Mutations in an antibody Fv against a four helix bundle protein

Our target was a four helix bundle protein from Oscillatoriophycideae: MPSNIAEGYGRQYKNEYIQFLHVALGSLRELDTQLIIAKQARLANETLLNPVINEVEEMQKIMVSTLNKIKS

We began with this Fv, its heavy chain (HC) and light chain (LC) each numbered sequentially: VH: QITLKESGPTLVKPTQTLTLTCSFSGFSPSKNFYLDGWIRQPPGKALEWLALITSEGFKFHTTSLKTRLTISKDTSKNQVVLTMTNMDPVDTATYYCARSEYDREDGSFLTGIWGQGTTVTVSS VL: ELVLTQPPSVSAAPGQKVTISCSGSSSDDALAIVSWYQQLPGTAPKLLIYDGTKRASGIPDRFSGSKSGTSATLGITGLQTGDEADYYCGTRGLNPFLDVFGGGTELTVL

Modelled complex:
Amino acid sequence: MPSNIAEGYGRQYKNEYIQFLHVALGSLRELDTQLIIAKQARLANETLLNPVINEVEEMQKIMVSTLNKIKS
Amino acid sequence: QITLKESGPTLVKPTQTLTLTCSFSGFSPSKNFYLDGWIRQPPGKALEWLALITSEGFKFHTTSLKTRLTISKDTSKNQVVLTMTNMDPVDTATYYCARSEYDREDGSFLTGIWGQGTTVTVSS
Amino acid sequence: ELVLTQPPSVSAAPGQKVTISCSGSSSDDALAIVSWYQQLPGTAPKLLIYDGTKRASGIPDRFSGSKSGTSATLGITGLQTGDEADYYCGTRGLNPFLDVFGGGTELTVL
């Protein structure tokens, strides 16, 4: 996932960069879903999972903000 | 107000592994998203970003050094650790740790908190 | 791979204005979110400008950032001898979870 973001860095075309960021964002959304499912399956570990889920959701917001700044 | 201090050996031999520690002290408003990381500067040369780690341990490395770098976090000690394998004289530099915070109102990162730096010499 | 290019040196007299440019190796919008750092001799870098134009806390308004089509620019007005330093641009650019720094610019105040 993070390496997909780094690989998009070397591309010359803005559209290819935006497509690469959308793939990375999709991976973050899938990870978030898997963490929520793991949390629901193992309620005793909620204290460990919540901070990671919150951070993944924050990283998604940062990716969206980056895309918005690029589109301007 | 948070402060950062680098520690570790100042002299290593070629092929050895360097381990540097960044220690955090002081008050930090922990509600912001932040990234902690390492930048180095060879004598008389430009800054070079090395790696970043998130609060929950997600890691990012400069591509050219990825196979040599490991970054980790010890939250119980308020420390971030950088390990760099197979040191070479060209790796002689001042190593800085720094914190980047995300400003949700601006939608931007600020790397406003830097350690004083620690100079590492790699000499045979 | 994004490479940020700066002039190696600039100079101006006390009281005058100087600008330092930062350009990228590709045609993208990463220059809109450039940060600028001051590094005095023997010290760690200090953040001056972030997000292209915003001053960090405590930075006087004689330091300014702007973007001109193909480059980002740091402007310093009312030059003082204490402004002699190396100046770096940096950006997270294409990947918000990494940093890239320019080669640095040595400012001399004569």

All the structures were computed, and the binding outcomes were predicted from them rather than measured.

1. Let's start with LC L94G, in CDR-L3: predicted binding improved. The leucine had rested against target Tyr17, whereas glycine only brushed target Tyr17, Phe20 and Leu21, and HC Phe60 lost contact with target Met59. Those contacts hardly explained a gain, but perhaps a small, flexible residue let the loop settle more comfortably. This mutation was carried forward.

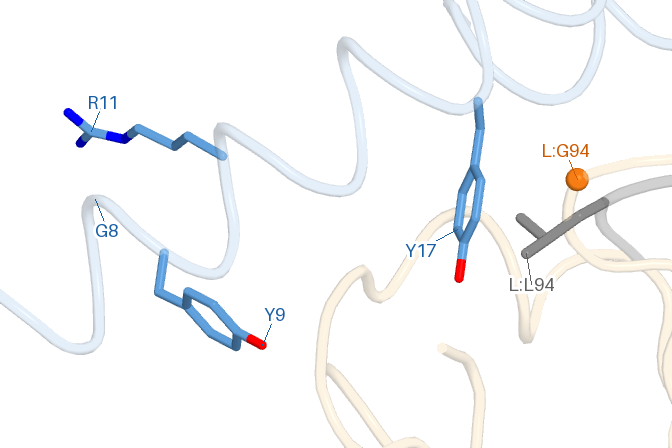
LC L94G is shown near target Tyr9 and Tyr17, with the old side chain gray, the new residue orange and target residues blue. Here and below, any dashes link polar atoms that lie close in one sampled model; the text follows the consensus of the predictions, so the two can differ.

2. Where HC F33R was made, modelled affinity slipped below that of the best design so far. This CDR-H1 ring had lain across target Glu55, Glu58, Met59 and Ile62, and the arginine mutant could not be placed reliably. Despite the nearby glutamates, a positive charge probably made a poor substitute for a hydrophobic face. Phenylalanine stayed.

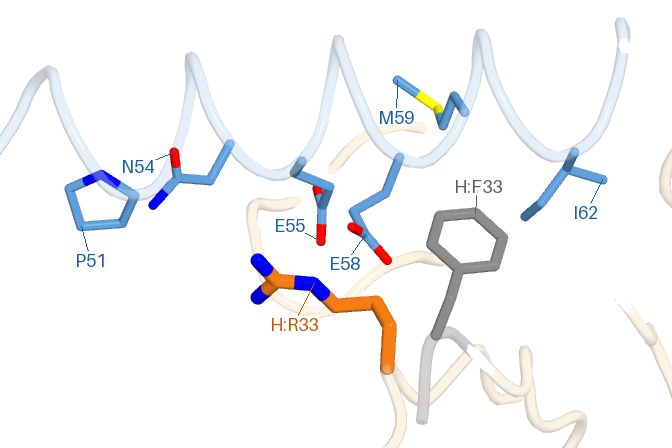
HC F33R is shown with target Glu55, Glu58, Met59 and Ile62.

3. The likely effect of HC T54A with LC S26A was that binding got neither stronger nor weaker. In CDR-H2, alanine still touched target Glu55 but gave up threonine's hydrogen bond to it, while the CDR-L1 mutation removed packing against target Tyr13. New hydrogen bonds to target Glu55, from HC Ser55 and the backbone of HC Gly57 and Phe58, may have compensated. Neither mutation was kept.

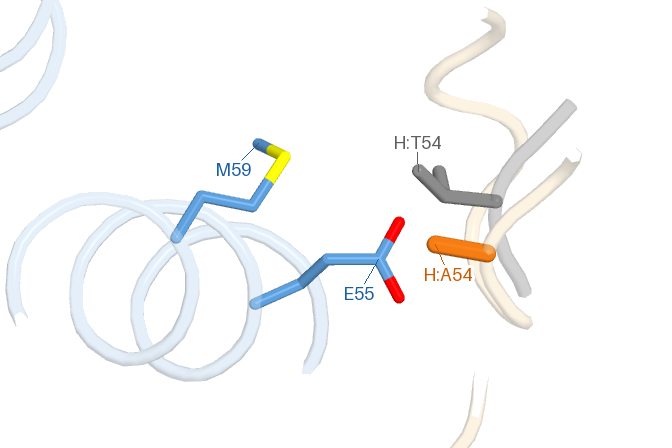
HC T54A appears beside target Glu55 and Met59.

4. Next came HC D106W with LC I33Y, and predicted binding worsened sharply. Both original residues had engaged target Lys69, the CDR-H3 aspartate through a backbone hydrogen bond and the CDR-L1 isoleucine through packing. The mutant gave no dependable model and was dropped. Aromatic bulk may have crowded the lysine, though we could not blame either mutation alone.

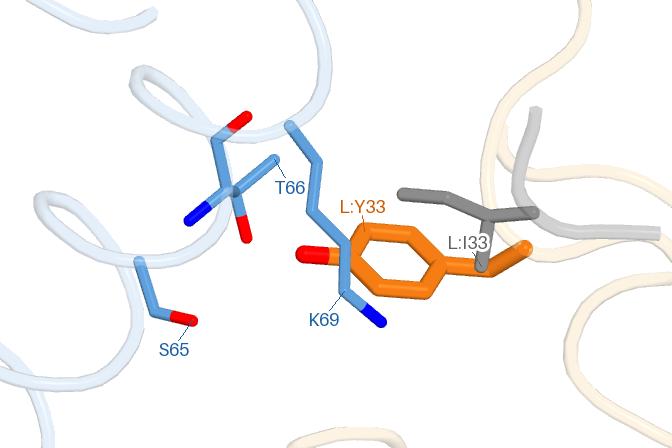
LC I33Y is laid onto the earlier design's pose, near target Ser65, Thr66 and Lys69.

5. With HC S55L, in CDR-H2, computed affinity was preserved. A backbone hydrogen bond to target Glu55 gave way to a glancing contact. Elsewhere, CDR-H3 exchanged one hydrogen bond to target Ser65 for another and lost one to target Lys69, while the LC gained packing against target Lys69 and Ile70. These shifts apparently balanced, and serine stayed.

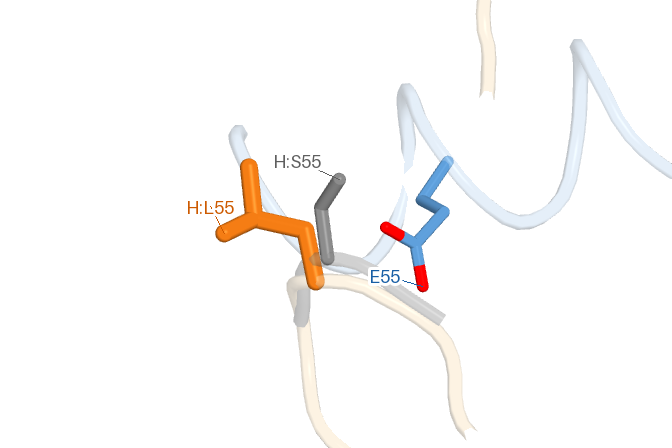
HC S55L is shown by target Glu55, with the old binder laid onto the new pose.

6. The expected effect of HC T54S was stronger binding. Serine kept the hydrogen bond to target Glu55, while packing against that glutamate passed to HC Phe58. HC Tyr102 also reached target Lys61, and CDR-H3 rearranged its hydrogen bonds. Shedding the methyl group may have made room while sparing the hydroxyl that alanine had lacked. This mutant became the best design so far.

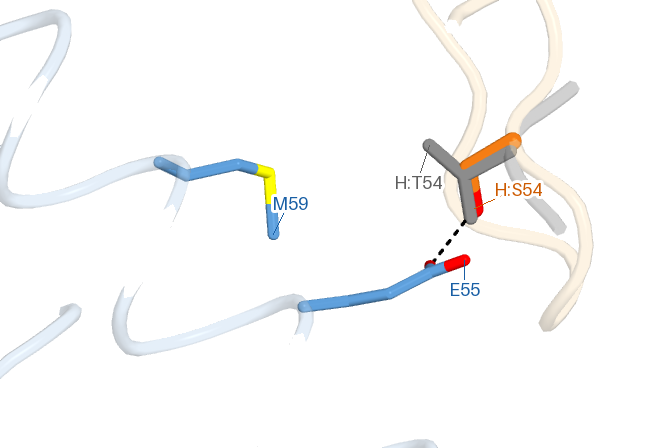
HC T54S appears with target Glu55 and Met59.

7. For HC F33L together with HC E56D, the prediction was much poorer binding, and no trustworthy pose emerged. Leucine removed the broad ring over target Met59 and Ile62. Aspartate shortened a CDR-H2 side chain that had leaned on target Pro51 and Val52, yet kept its negative charge. Either could have been responsible, and both were discarded.

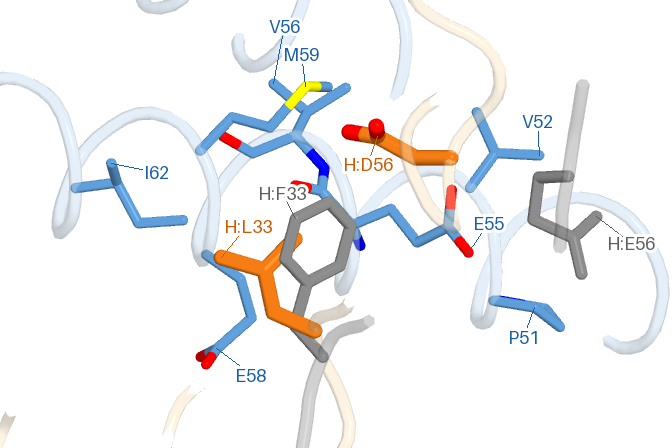
HC F33L and E56D are laid onto the earlier design's pose, with target Pro51, Val52, Glu55, Met59 and Ile62.

8. When LC N95W was made, modelled affinity fell steeply. The CDR-L3 asparagine had only grazed target Tyr17, and tryptophan found packing against target Phe20. But LC Arg92 traded its backbone hydrogen bond to target Tyr17 for packing, and HC contacts with target Glu55 and Lys61 were lost. The large ring probably unsettled its neighbours, and it was not retained.

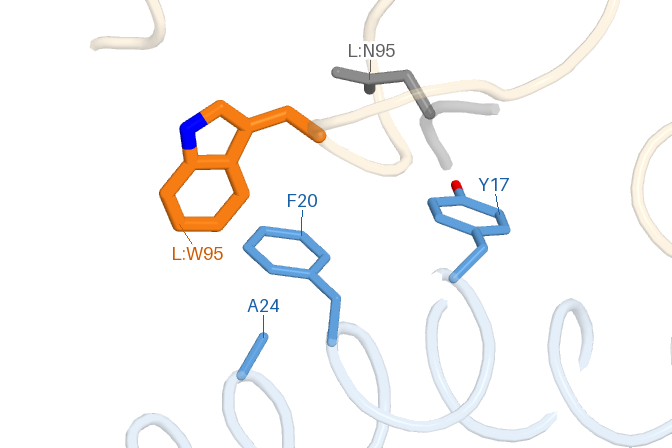
LC N95W is shown with target Tyr17, Phe20 and Ala24.

9. The likely effect of HC S55L, now alongside HC Ser54, was essentially unchanged binding. This time leucine kept the backbone hydrogen bond to target Glu55, an interaction that needs no particular side chain. The best design so far stood.

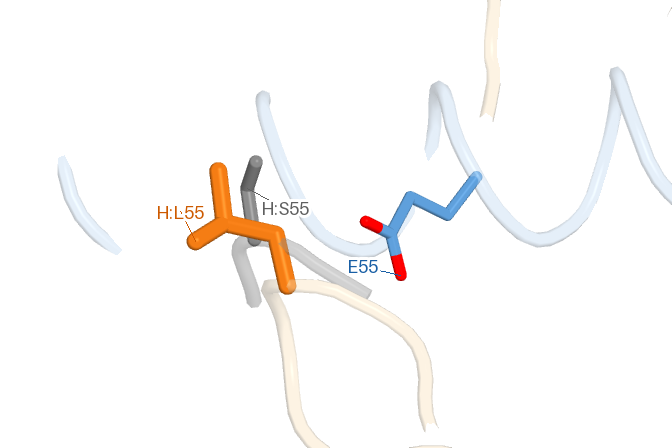
HC S55L appears beside target Glu55.

10. Then came HC S55E, and predicted binding held. The same backbone hydrogen bond to target Glu55 persisted. You might have expected the two glutamates to repel, but the result suggested that this side chain had little part in the interface. Serine again stayed.

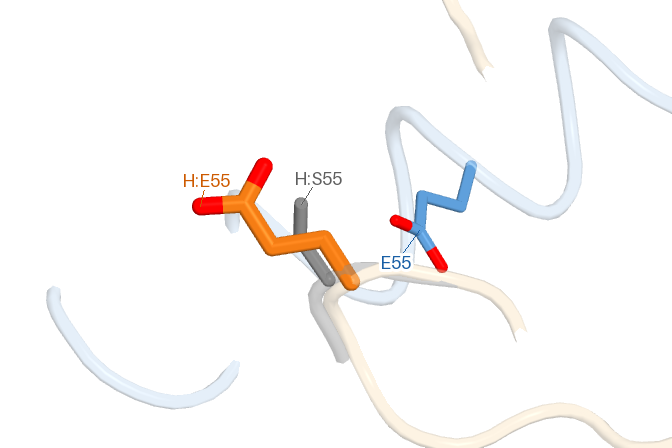
HC S55E appears beside target Glu55.

11. With HC S108Y, in CDR-H3, computed affinity dropped a long way. Serine had scarcely reached target Lys69, and tyrosine pressed against it. However, HC Gly107 lost its backbone hydrogen bond to that lysine, LC Arg92 lost its hydrogen bond to target Thr66, and HC Tyr102 left target Lys61. The added bulk seemed to disrupt a polar network, and the mutant was set aside.

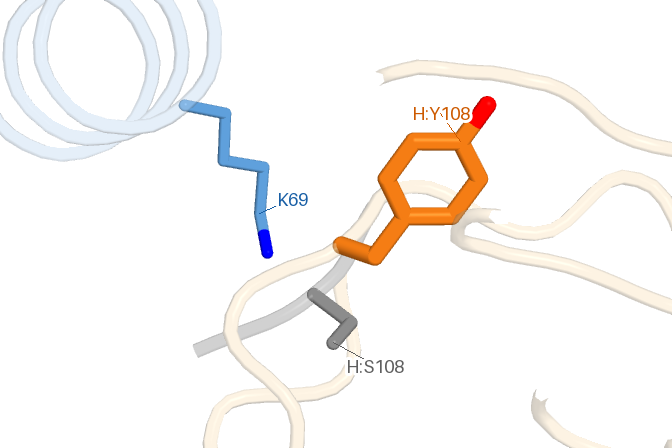
HC S108Y is shown with target Lys69.

12. The expected effect of LC D29W was far weaker binding. This CDR-L1 aspartate had sat against target Lys14 and Ile70. The mutant's placement was too uncertain to tell us whether added size or lost charge mattered more, and it was dropped.

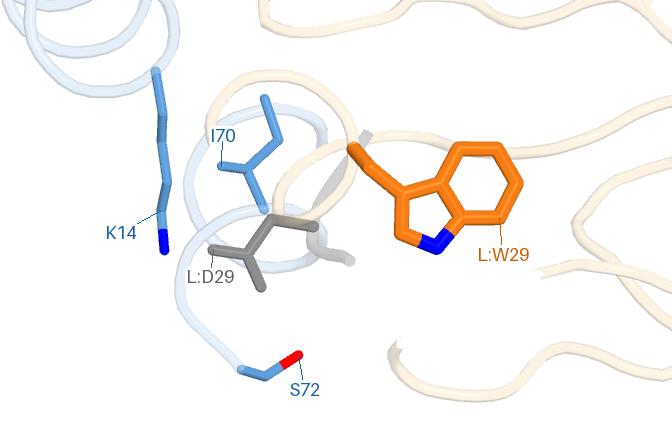
LC D29W is laid onto the earlier design's pose, near target Lys14, Ile70 and Ser72.

13. For LC P96I, in CDR-L3, predicted binding worsened greatly. Isoleucine touched target Leu21 and Met63 just as proline had, so its own contacts offered no explanation. Among other shifts, LC Phe97 left target Met63 and HC Phe58 stopped packing against target Glu55. Proline restricts the backbone and may have held the loop in shape. It stayed.

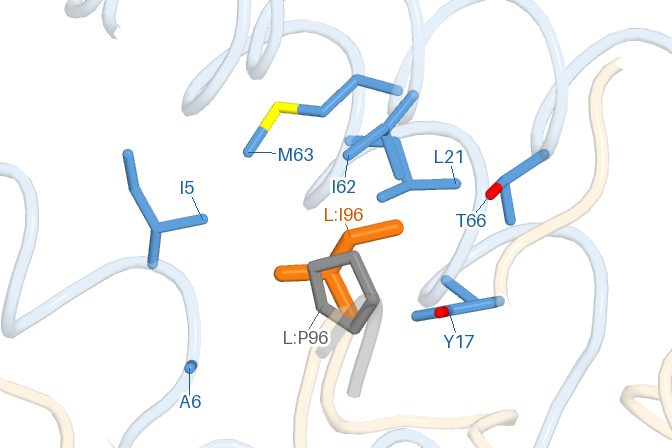
LC P96I appears among target Tyr17, Leu21, Ile62, Met63 and Thr66.

14. Where LC D29Q was made, modelled affinity slipped. Glutamine gave up target Lys14 and Ile70 for a faint touch on target Tyr13. HC Ser108 gained a hydrogen bond to target Lys69, but HC Phe58 and Tyr102 each lost some packing. Together with the tryptophan result, this suggested a preference for a short, acidic residue, and aspartate remained.

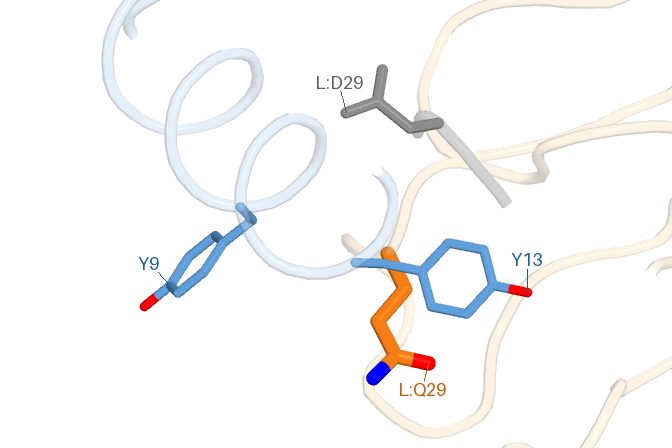
LC D29Q is shown near target Tyr9 and Tyr13, with the old binder laid onto the new pose.

15. The likely effect of LC D51T was that binding got much weaker. The CDR-L2 aspartate had lain against target Lys69 and formed a salt bridge with it. Neutral threonine could not supply that charge pairing, a plausible cause, although the mutant yielded no reliable structure to check. It was not kept.

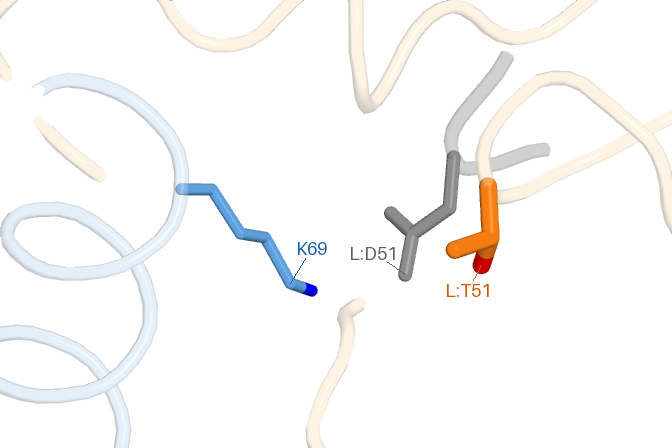
LC D51T is laid onto the earlier design's pose, beside target Lys69.

16. Next came HC E56T with LC N95D, and predicted binding improved. Threonine preserved the packing against target Pro51, Val52 and Glu55 and the backbone hydrogen bond to that glutamate, while replacing a like-charge encounter with a further hydrogen bond. The LC aspartate turned a slight touch on target Tyr17 into a backbone hydrogen bond, although LC Pro96 left target Leu21. Either mutation may have helped, and both were carried forward.

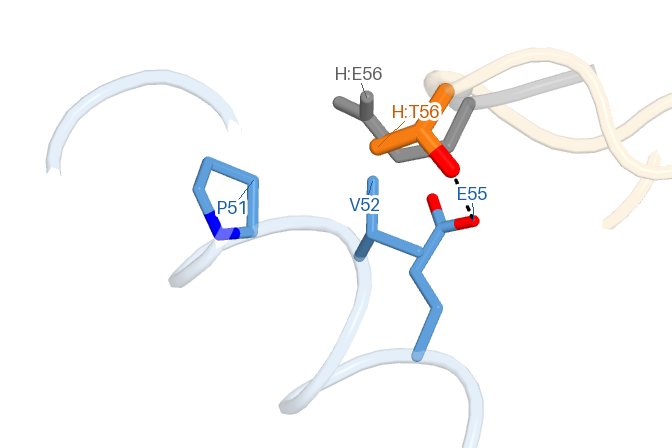
HC E56T is shown with target Pro51, Val52 and Glu55.

The best design overall combined HC T54S and E56T with LC L94G and N95D. It was predicted to bind far better than the start, with moderate confidence in its modelled interface.

Its sequence was: VH: QITLKESGPTLVKPTQTLTLTCSFSGFSPSKNFYLDGWIRQPPGKALEWLALISSTGFKFHTTSLKTRLTISKDTSKNQVVLTMTNMDPVDTATYYCARSEYDREDGSFLTGIWGQGTTVTVSS VL: ELVLTQPPSVSAAPGQKVTISCSGSSSDDALAIVSWYQQLPGTAPKLLIYDGTKRASGIPDRFSGSKSGTSATLGITGLQTGDEADYYCGTRGGDPFLDVFGGGTELTVL

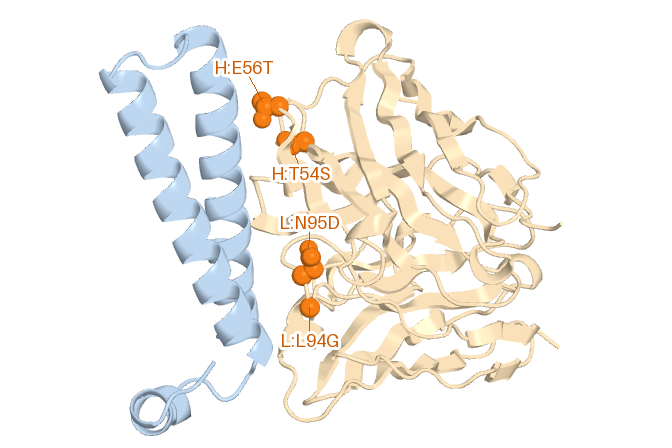
The whole final complex is shown with the target pale blue, the binder pale orange and side chains that differ from the start as orange spheres.

So what did this target want? The predictions favored aromatic rings over the helical patch around target Met59 and Ile62, supplied by HC Phe33, Phe58, Phe60, Tyr102 and Phe109 and by LC Phe97, though only HC Phe33 was varied. Around target Glu55, they favored small hydroxyl side chains, serine at HC 54 and possibly threonine at HC 56, while HC 55 tolerated both leucine and glutamate.

The favored design also paired charges, LC Asp51 with target Lys69 and HC Arg104 with target Glu58, and held that lysine with backbone hydrogen bonds from CDR-H3. In the LC, the predictions preferred Asp29, Gly94 and Pro96, with Asp95 supported only in combination with HC Thr56. They argued against replacing the ring at HC 33, removing the acid at LC 29 or 51, and adding large aromatics at LC 95 or around target Lys69, even where the new ring found something to touch.